Designing a minibinder against a HIT family protein

A methionine stands at the very tip of the target chain, heading a short strand that a binder can pair with. The target is a HIT family protein from Micrococcaceae, possibly one domain of it, and the binder has 63 residues. Every structure and outcome here is computed, so all statements about binding are predictions, not measurements.

Target sequence: MAAIMACDGFGNYGGHAMIIPTAHLEALYDLDDATGAAIMKETKRVALAMKLAWNPEGTSTRQHNEPAGNQHVWHYHQHVFPRYHDDQLYQQLRHRVSVEDRARKAQELRRALFSPKHPEPLQASDLVR

Starting binder: LKKVVFVEVSSLEEVKRVIQKLHEEIKENNFKGLVIFHVKGESPEEDEKIQEEIIRLLAELNQ

Folding the sequences together gives this model.
Amino acid sequence: MAAIMACDGFGNYGGHAMIIPTAHLEALYDLDDATGAAIMKETKRVALAMKLAWNPEGTSTRQHNEPAGNQHVWHYHQHVFPRYHDDQLYQQLRHRVSVEDRARKAQELRRALFSPKHPEPLQASDLVR
Amino acid sequence: LKKVVFVEVSSLEEVKRVIQKLHEEIKENNFKGLVIFHVKGESPEEDEKIQEEIIRLLAELNQ
Repeated sequence: MAAIMACDGFGNYGGHAMIIPTAHLEALYDLDDATGAAIMKETKRVALAMKLAWNPEGTSTRQHNEPAGNQHVWHYHQHVFPRYHDDQLYQQLRHRVSVEDRARKAQELRRALFSPKHPEPLQASDLVR
Repeated sequence: LKKVVFVEVSSLEEVKRVIQKLHEEIKENNFKGLVIFHVKGESPEEDEKIQEEIIRLLAELNQ
């Protein structure tokens, strides 16, 4: 399983993430139960980390299938967004987030993923140098 | 046991090296953990290219 901390300003002021299986799966239709459960487990972990790190007003997930569904890269990837009132995510508004702000948000999210305050944290003992 | 790998990447060249190493870990050590990419490009546009390349290269690992 892979994740991207994409901390750019797509539809909000930064903090976007993606969950990506390492097995090649084109779309939702290709998920087996085990892979689907693993993706949703990590999606939940990241969303809870966002809530802990930034106290957003909500979270959204998105996943796209086929061209009419806005799929542009033909490998399954699950988006997770922190949400704020009027952030215009569905109008696809992009905010330019400074390099400094992206780095800060990435550090905050990383800290939250390992935090003892997280309900299901990543374990520091599992971290590989 | 799950392993967690945290990797910073700042260029397309760096992404290719990291993904090749991940491929080797999957093959040689049956890696079944989580890899977390922190994308640190020089601009938001470069970040998007790096993110798309990560997704595309992950798709190719088992082809």

The binder's second strand runs alongside target Met1 to Met5, and its first meets the target's tail around Leu127. Its second helix stretches from target Arg96 to His24. Each variant makes one or two swaps in the parent, the best binder so far, and is compared with it.

1. Phe6 to Tyr, with Leu34 to Phe: the modelled interface deteriorates. In the first strand, Phe6 lies against target Met5, Arg110 and Leu127, whereas Tyr keeps only Arg110. In the second, Phe34 reaches further than Leu, to target Ile19, Glu42 and Val46. Either swap could be responsible, and neither is kept.

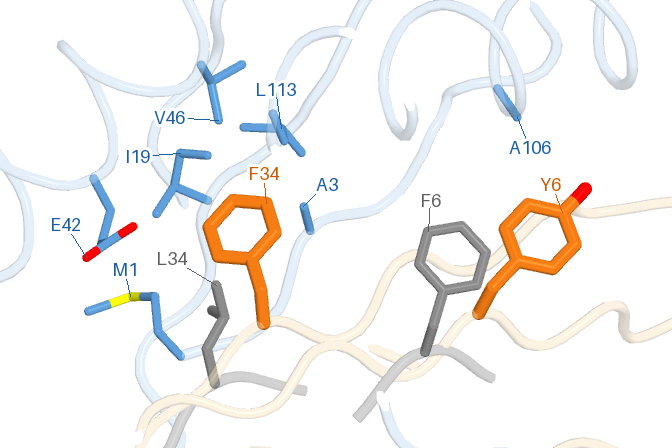
Leu34 to Phe and Phe6 to Tyr near target Met1, Glu42 and Ala106, with old side chains gray, new ones orange and target residues blue. In every panel, a dashed line is a polar contact in that particular model; some don't hold up in repeat predictions, and the text doesn't count them.

2. Glu45 to Asp leaves the modelled interface about the same. This acid in the second helix trades a salt bridge with target Arg96 for one with Arg94, suggesting that either arginine will serve. The parent stays.

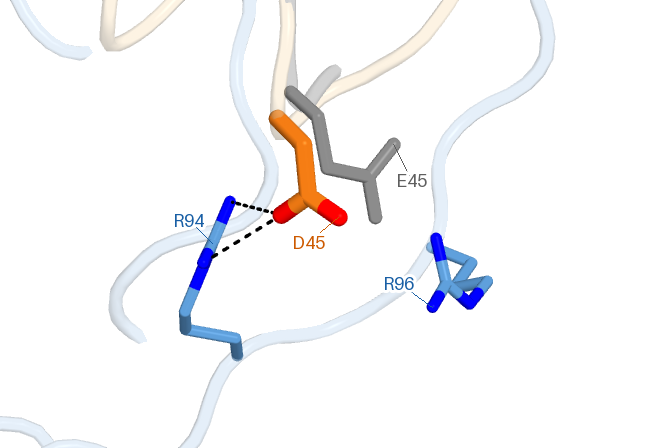
Glu45 to Asp, with target Arg94 and Arg96.

3. With Arg56 to Ile and Ala59 to Ile, the modelled interface deteriorates sharply. Arg56 only grazes target Val73, and Ile56 has no stable partner. Ile59 meets target His24 and His75 as Ala does, but binder Ile55 loses target Met18 and binder Leu58 loses target Ile20. Branched bulk at 59 may prop the helix away, though the swaps are not separated.

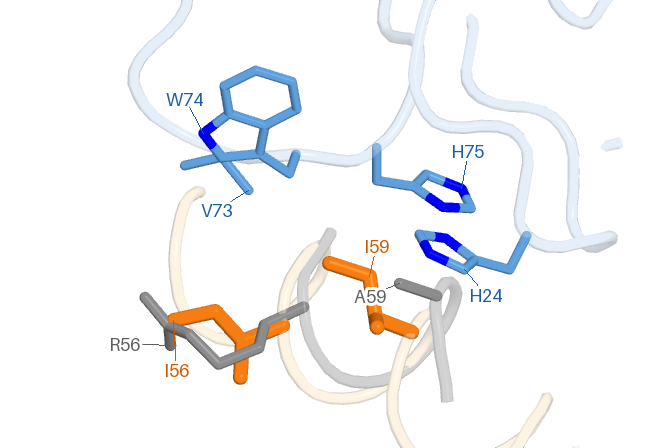
Arg56 to Ile and Ala59 to Ile, with target His24, Val73 and His75.

4. Leu34 to Tyr and Pro44 to Gly together make the modelled interface deteriorate. Tyr34 gains hydrogen bonds to target Glu42 and Arg45 but leaves Met1 and Ala2. Near the start of the second helix, Gly44 gives up proline's contact with target Arg96 and probably adds flexibility. The new bonds do not rescue the pair.

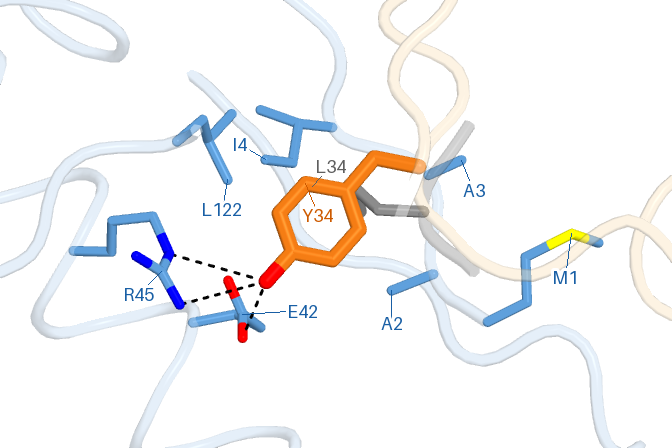
Leu34 to Tyr, with target Met1, Ala2, Glu42 and Arg45.

5. Val4 to Glu, and the modelled interface deteriorates. Val4 nestles against target Leu122, Asp126 and Leu127, and its backbone hydrogen-bonds to Asp126 and Val128. Glu retains only Leu122. An acid probably suits neither the leucines nor the aspartate, and it favors strands less than valine does.

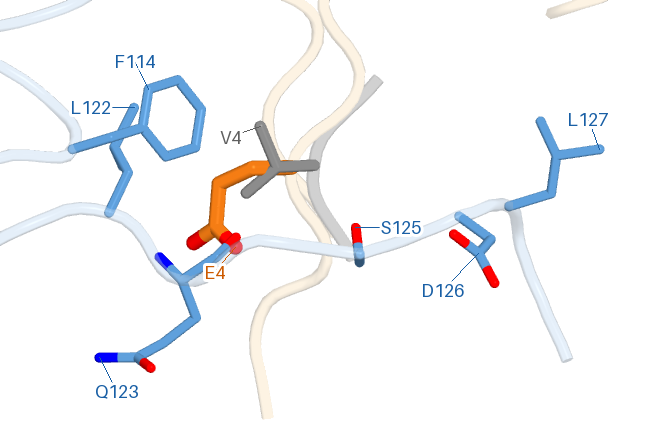
Val4 to Glu, with target Leu122, Asp126 and Leu127.

6. On swapping Lys3 to Leu, the modelled interface deteriorates. The loop lysine rests against target Val128, which Leu fails to hold, and neighboring binder Val4 loses target Leu127. Despite new contacts elsewhere, the greasier residue seems to loosen the grip on the tail.

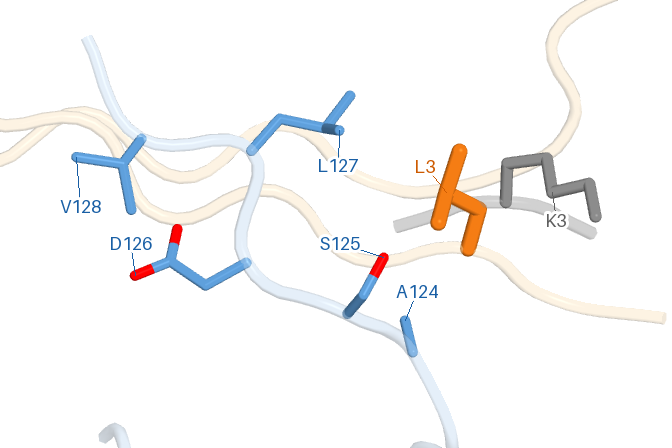
Lys3 to Leu, with target residues Ala124 to Val128.

7. Ile36 to Arg comes with Leu58 to Trp, and the modelled interface deteriorates. In the second strand, Arg36 abandons target Met5 and forms a salt bridge with Glu42, but also approaches the like charge of Arg45. Trp58 shifts from target Ile20 to Ala2 and Thr22. Either lost hydrophobic pairing could matter.

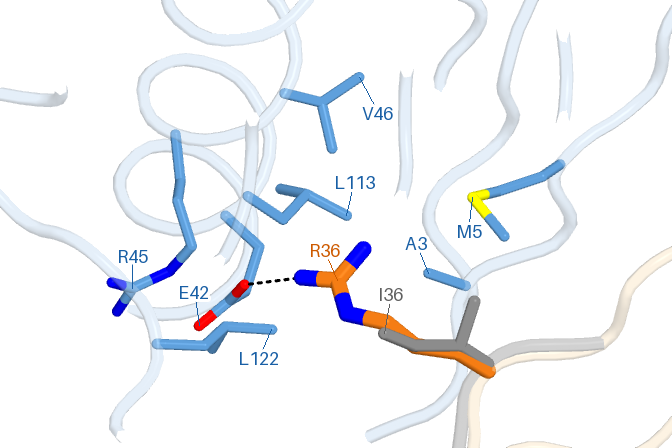
Ile36 to Arg, with target Met5, Glu42 and Arg45.

8. Combining Leu34 to Tyr with Leu58 to Asn makes the modelled interface deteriorate severely. Tyr34 touches target Glu42, this time without hydrogen bonding, and loses Ala2. The small, polar Asn58 lets go of target Ile20. Since the earlier Tyr34 variant suffers less, Asn58 may add to the damage, although neither swap is tested alone.

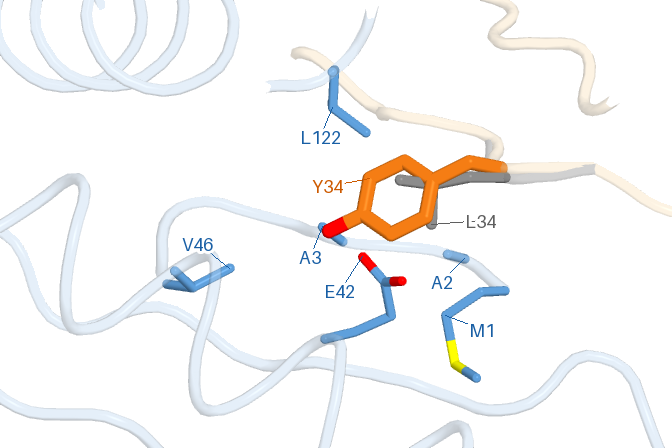
Leu34 to Tyr, with target Met1, Ala2, Glu42 and Leu122.

9. After Glu48 to Lys, the modelled interface deteriorates. The helix loses its salt bridge to target Arg94, and Lys finds no replacement. A positive charge is probably ill suited to this arginine-rich edge.

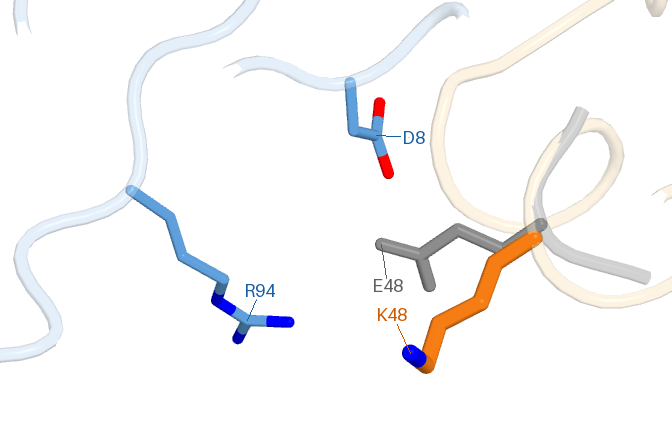
Glu48 to Lys, with target Asp8 and Arg94.

10. Phe6 to Met also sees the modelled interface deteriorate. Met keeps target Arg110 and adds Ala106, but loses Met5 and Leu127, as Tyr does. Being hydrophobic is apparently not enough here.

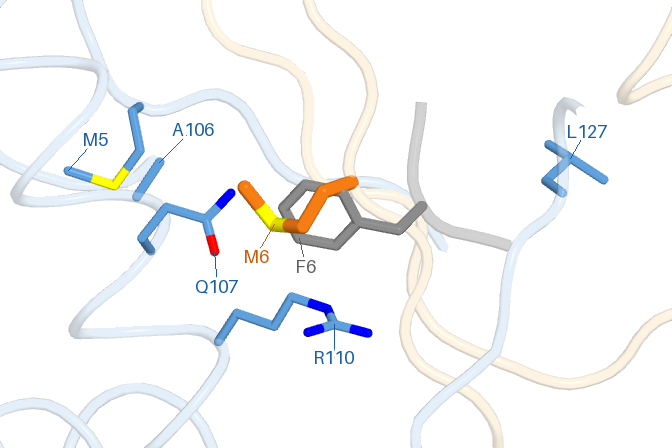
Phe6 to Met, with target Met5, Ala106, Arg110 and Leu127.

11. With Ala59 to Leu alone, the modelled interface deteriorates. Leu still meets target His24 and His75, but binder Ile55 again loses target Met18, and binder Gln63 leaves target His24. This supports the inference that bulk at 59 displaces the helix.

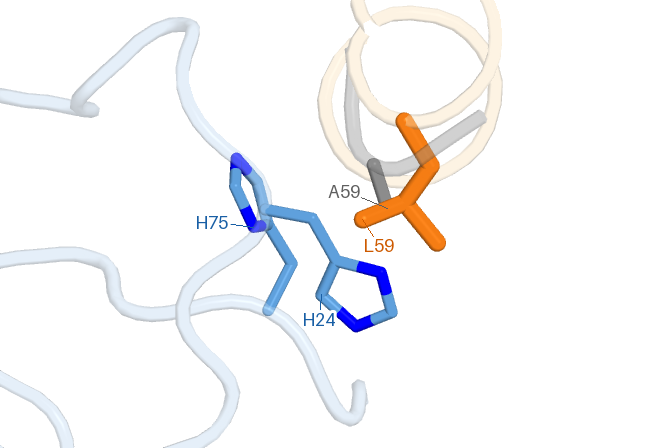
Ala59 to Leu, with target His24 and His75.

12. Asp47 to Trp, plus Ile55 to Ser: the modelled interface deteriorates drastically. In the parent, Asp47 forms a salt bridge with target Arg102, and Ile55 sits among target Met18, Ile20, Val73, His75 and His77. The variant cannot be placed reliably, so its contacts are unknown. Removing a charged anchor and a hydrophobic one together is a plausible cause.

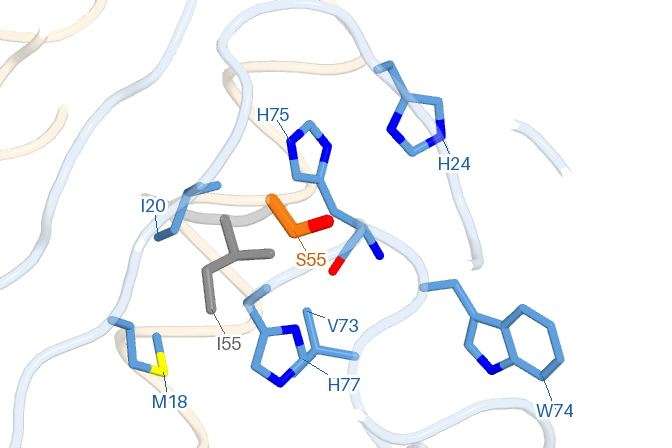
Ile55 to Ser, with target Met18, Ile20, Val73, His75 and His77.

13. Under Phe6 to Glu, the modelled interface holds roughly level. Glu loses target Met5 but, unlike Tyr or Met, keeps Leu127 and forms a salt bridge with Arg110. Charge pairing may compensate for the missing ring. The parent keeps Phe.

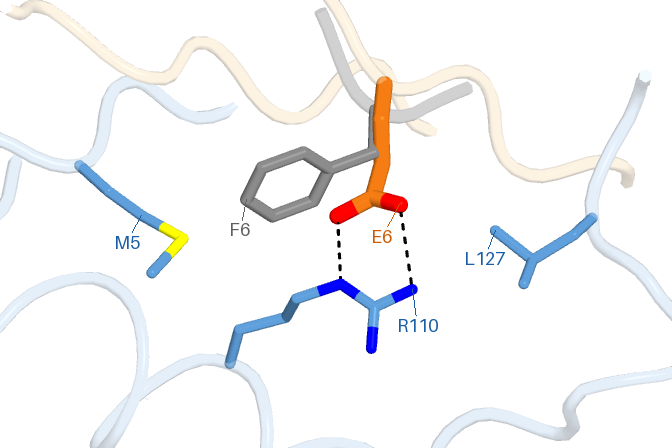
Phe6 to Glu, with target Met5, Arg110 and Leu127.

14. With Ser43 to Asn, the modelled interface improves. Ser43, in the loop before the second helix, just brushes target Arg102, and Asn has no lasting partner. Elsewhere, binder Leu58 gains target Ala2, while other contacts lapse, including binder Gln51 with target Met18. The contacts do not explain the gain. This variant becomes the parent.

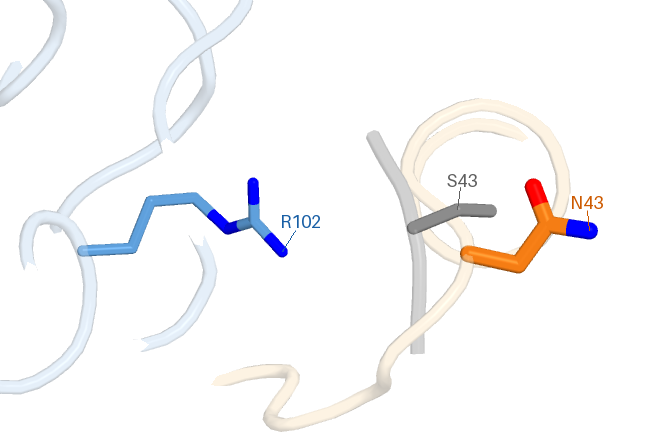
Ser43 to Asn, with target Arg102.

15. Val5 to Ala and Ala59 to Gly are made together, and the modelled interface improves. Ala5, in the first strand, keeps only a faint touch on target Val128. Gly59 gives up contact with target His75 but preserves the parent's backbone hydrogen bond to His24. Less bulk may let the helix settle, consistent with the Leu and Ile variants, but neither swap can claim the credit alone. Both pass into the new parent.

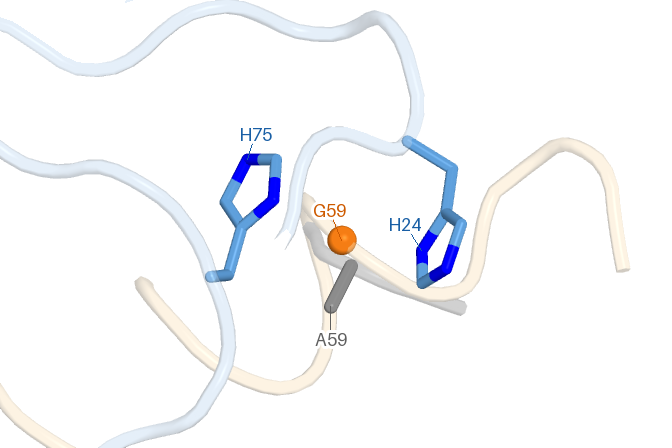
Ala59 to Gly, with target His24 and His75.

16. Gln51 to Glu leaves the modelled interface essentially unchanged. Both helix residues lie against target Ile4 and Cys7, and Glu adds a hydrogen bond to the Asp8 backbone and a salt bridge with Arg102. Binder Pro44 meanwhile loses target Arg96. The cost of partly burying a charge may offset the new bonds, and Gln stays.

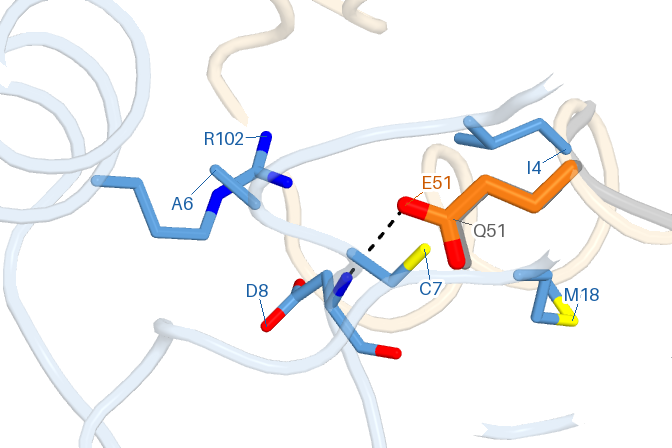
Gln51 to Glu, with target Ile4, Cys7, Asp8 and Arg102.

17. With Leu58 to Met, the modelled interface deteriorates. Met keeps target Ala2 and Ile20 and adds Thr22, while a backbone hydrogen bond to target Arg102 passes from binder Val39 to Gly41. These contacts offer no clear cause, though leucine's more compact shape may fit better.

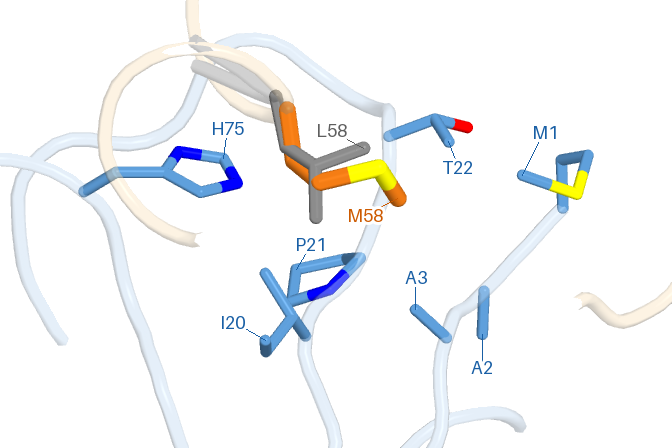
Leu58 to Met, with target Ala2, Ile20 and Thr22.

The best design is variant 15, carrying Val5 to Ala, Ser43 to Asn and Ala59 to Gly. Its modelled interface is greatly improved over the start and is predicted with confidence.

Final binder: LKKVAFVEVSSLEEVKRVIQKLHEEIKENNFKGLVIFHVKGENPEEDEKIQEEIIRLLGELNQ

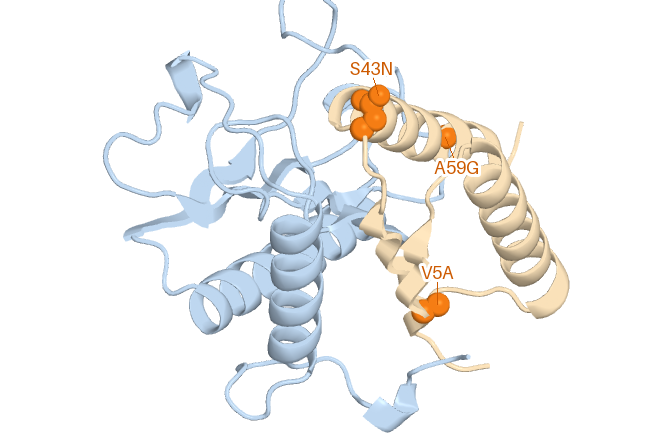
The final complex, with the target pale blue, the binder pale orange and the side chains that differ from the start as orange spheres.

The predictions favor a binder that pairs its backbone with the target's first strand, through binder Gly33, Val35 and Phe37, and with the tail, through Val4. Around these strands they favor valine at 4, lysine at 3, and phenylalanine or glutamate at 6, facing target Arg110 and Leu127. Binder Leu34, Ile36 and Ile55 supply aliphatic contacts that seem worth keeping, although each is changed only in double swaps.

Along the helix, the predictions favor leucine at 58 against target Ile20, and glycine or alanine at 59 beside target His24. Acids at 45, 47 and 48 complement the target's Arg94, Arg96 and Arg102, with direct evidence strongest at 48. Asparagine is preferred to serine at 43, for reasons unknown. They argue against an acid at 4, lysine at 48, methionine at 6 or 58, bulk at 59 and, less certainly, aromatics at 34. Extra contacts alone are no guarantee of better predicted binding.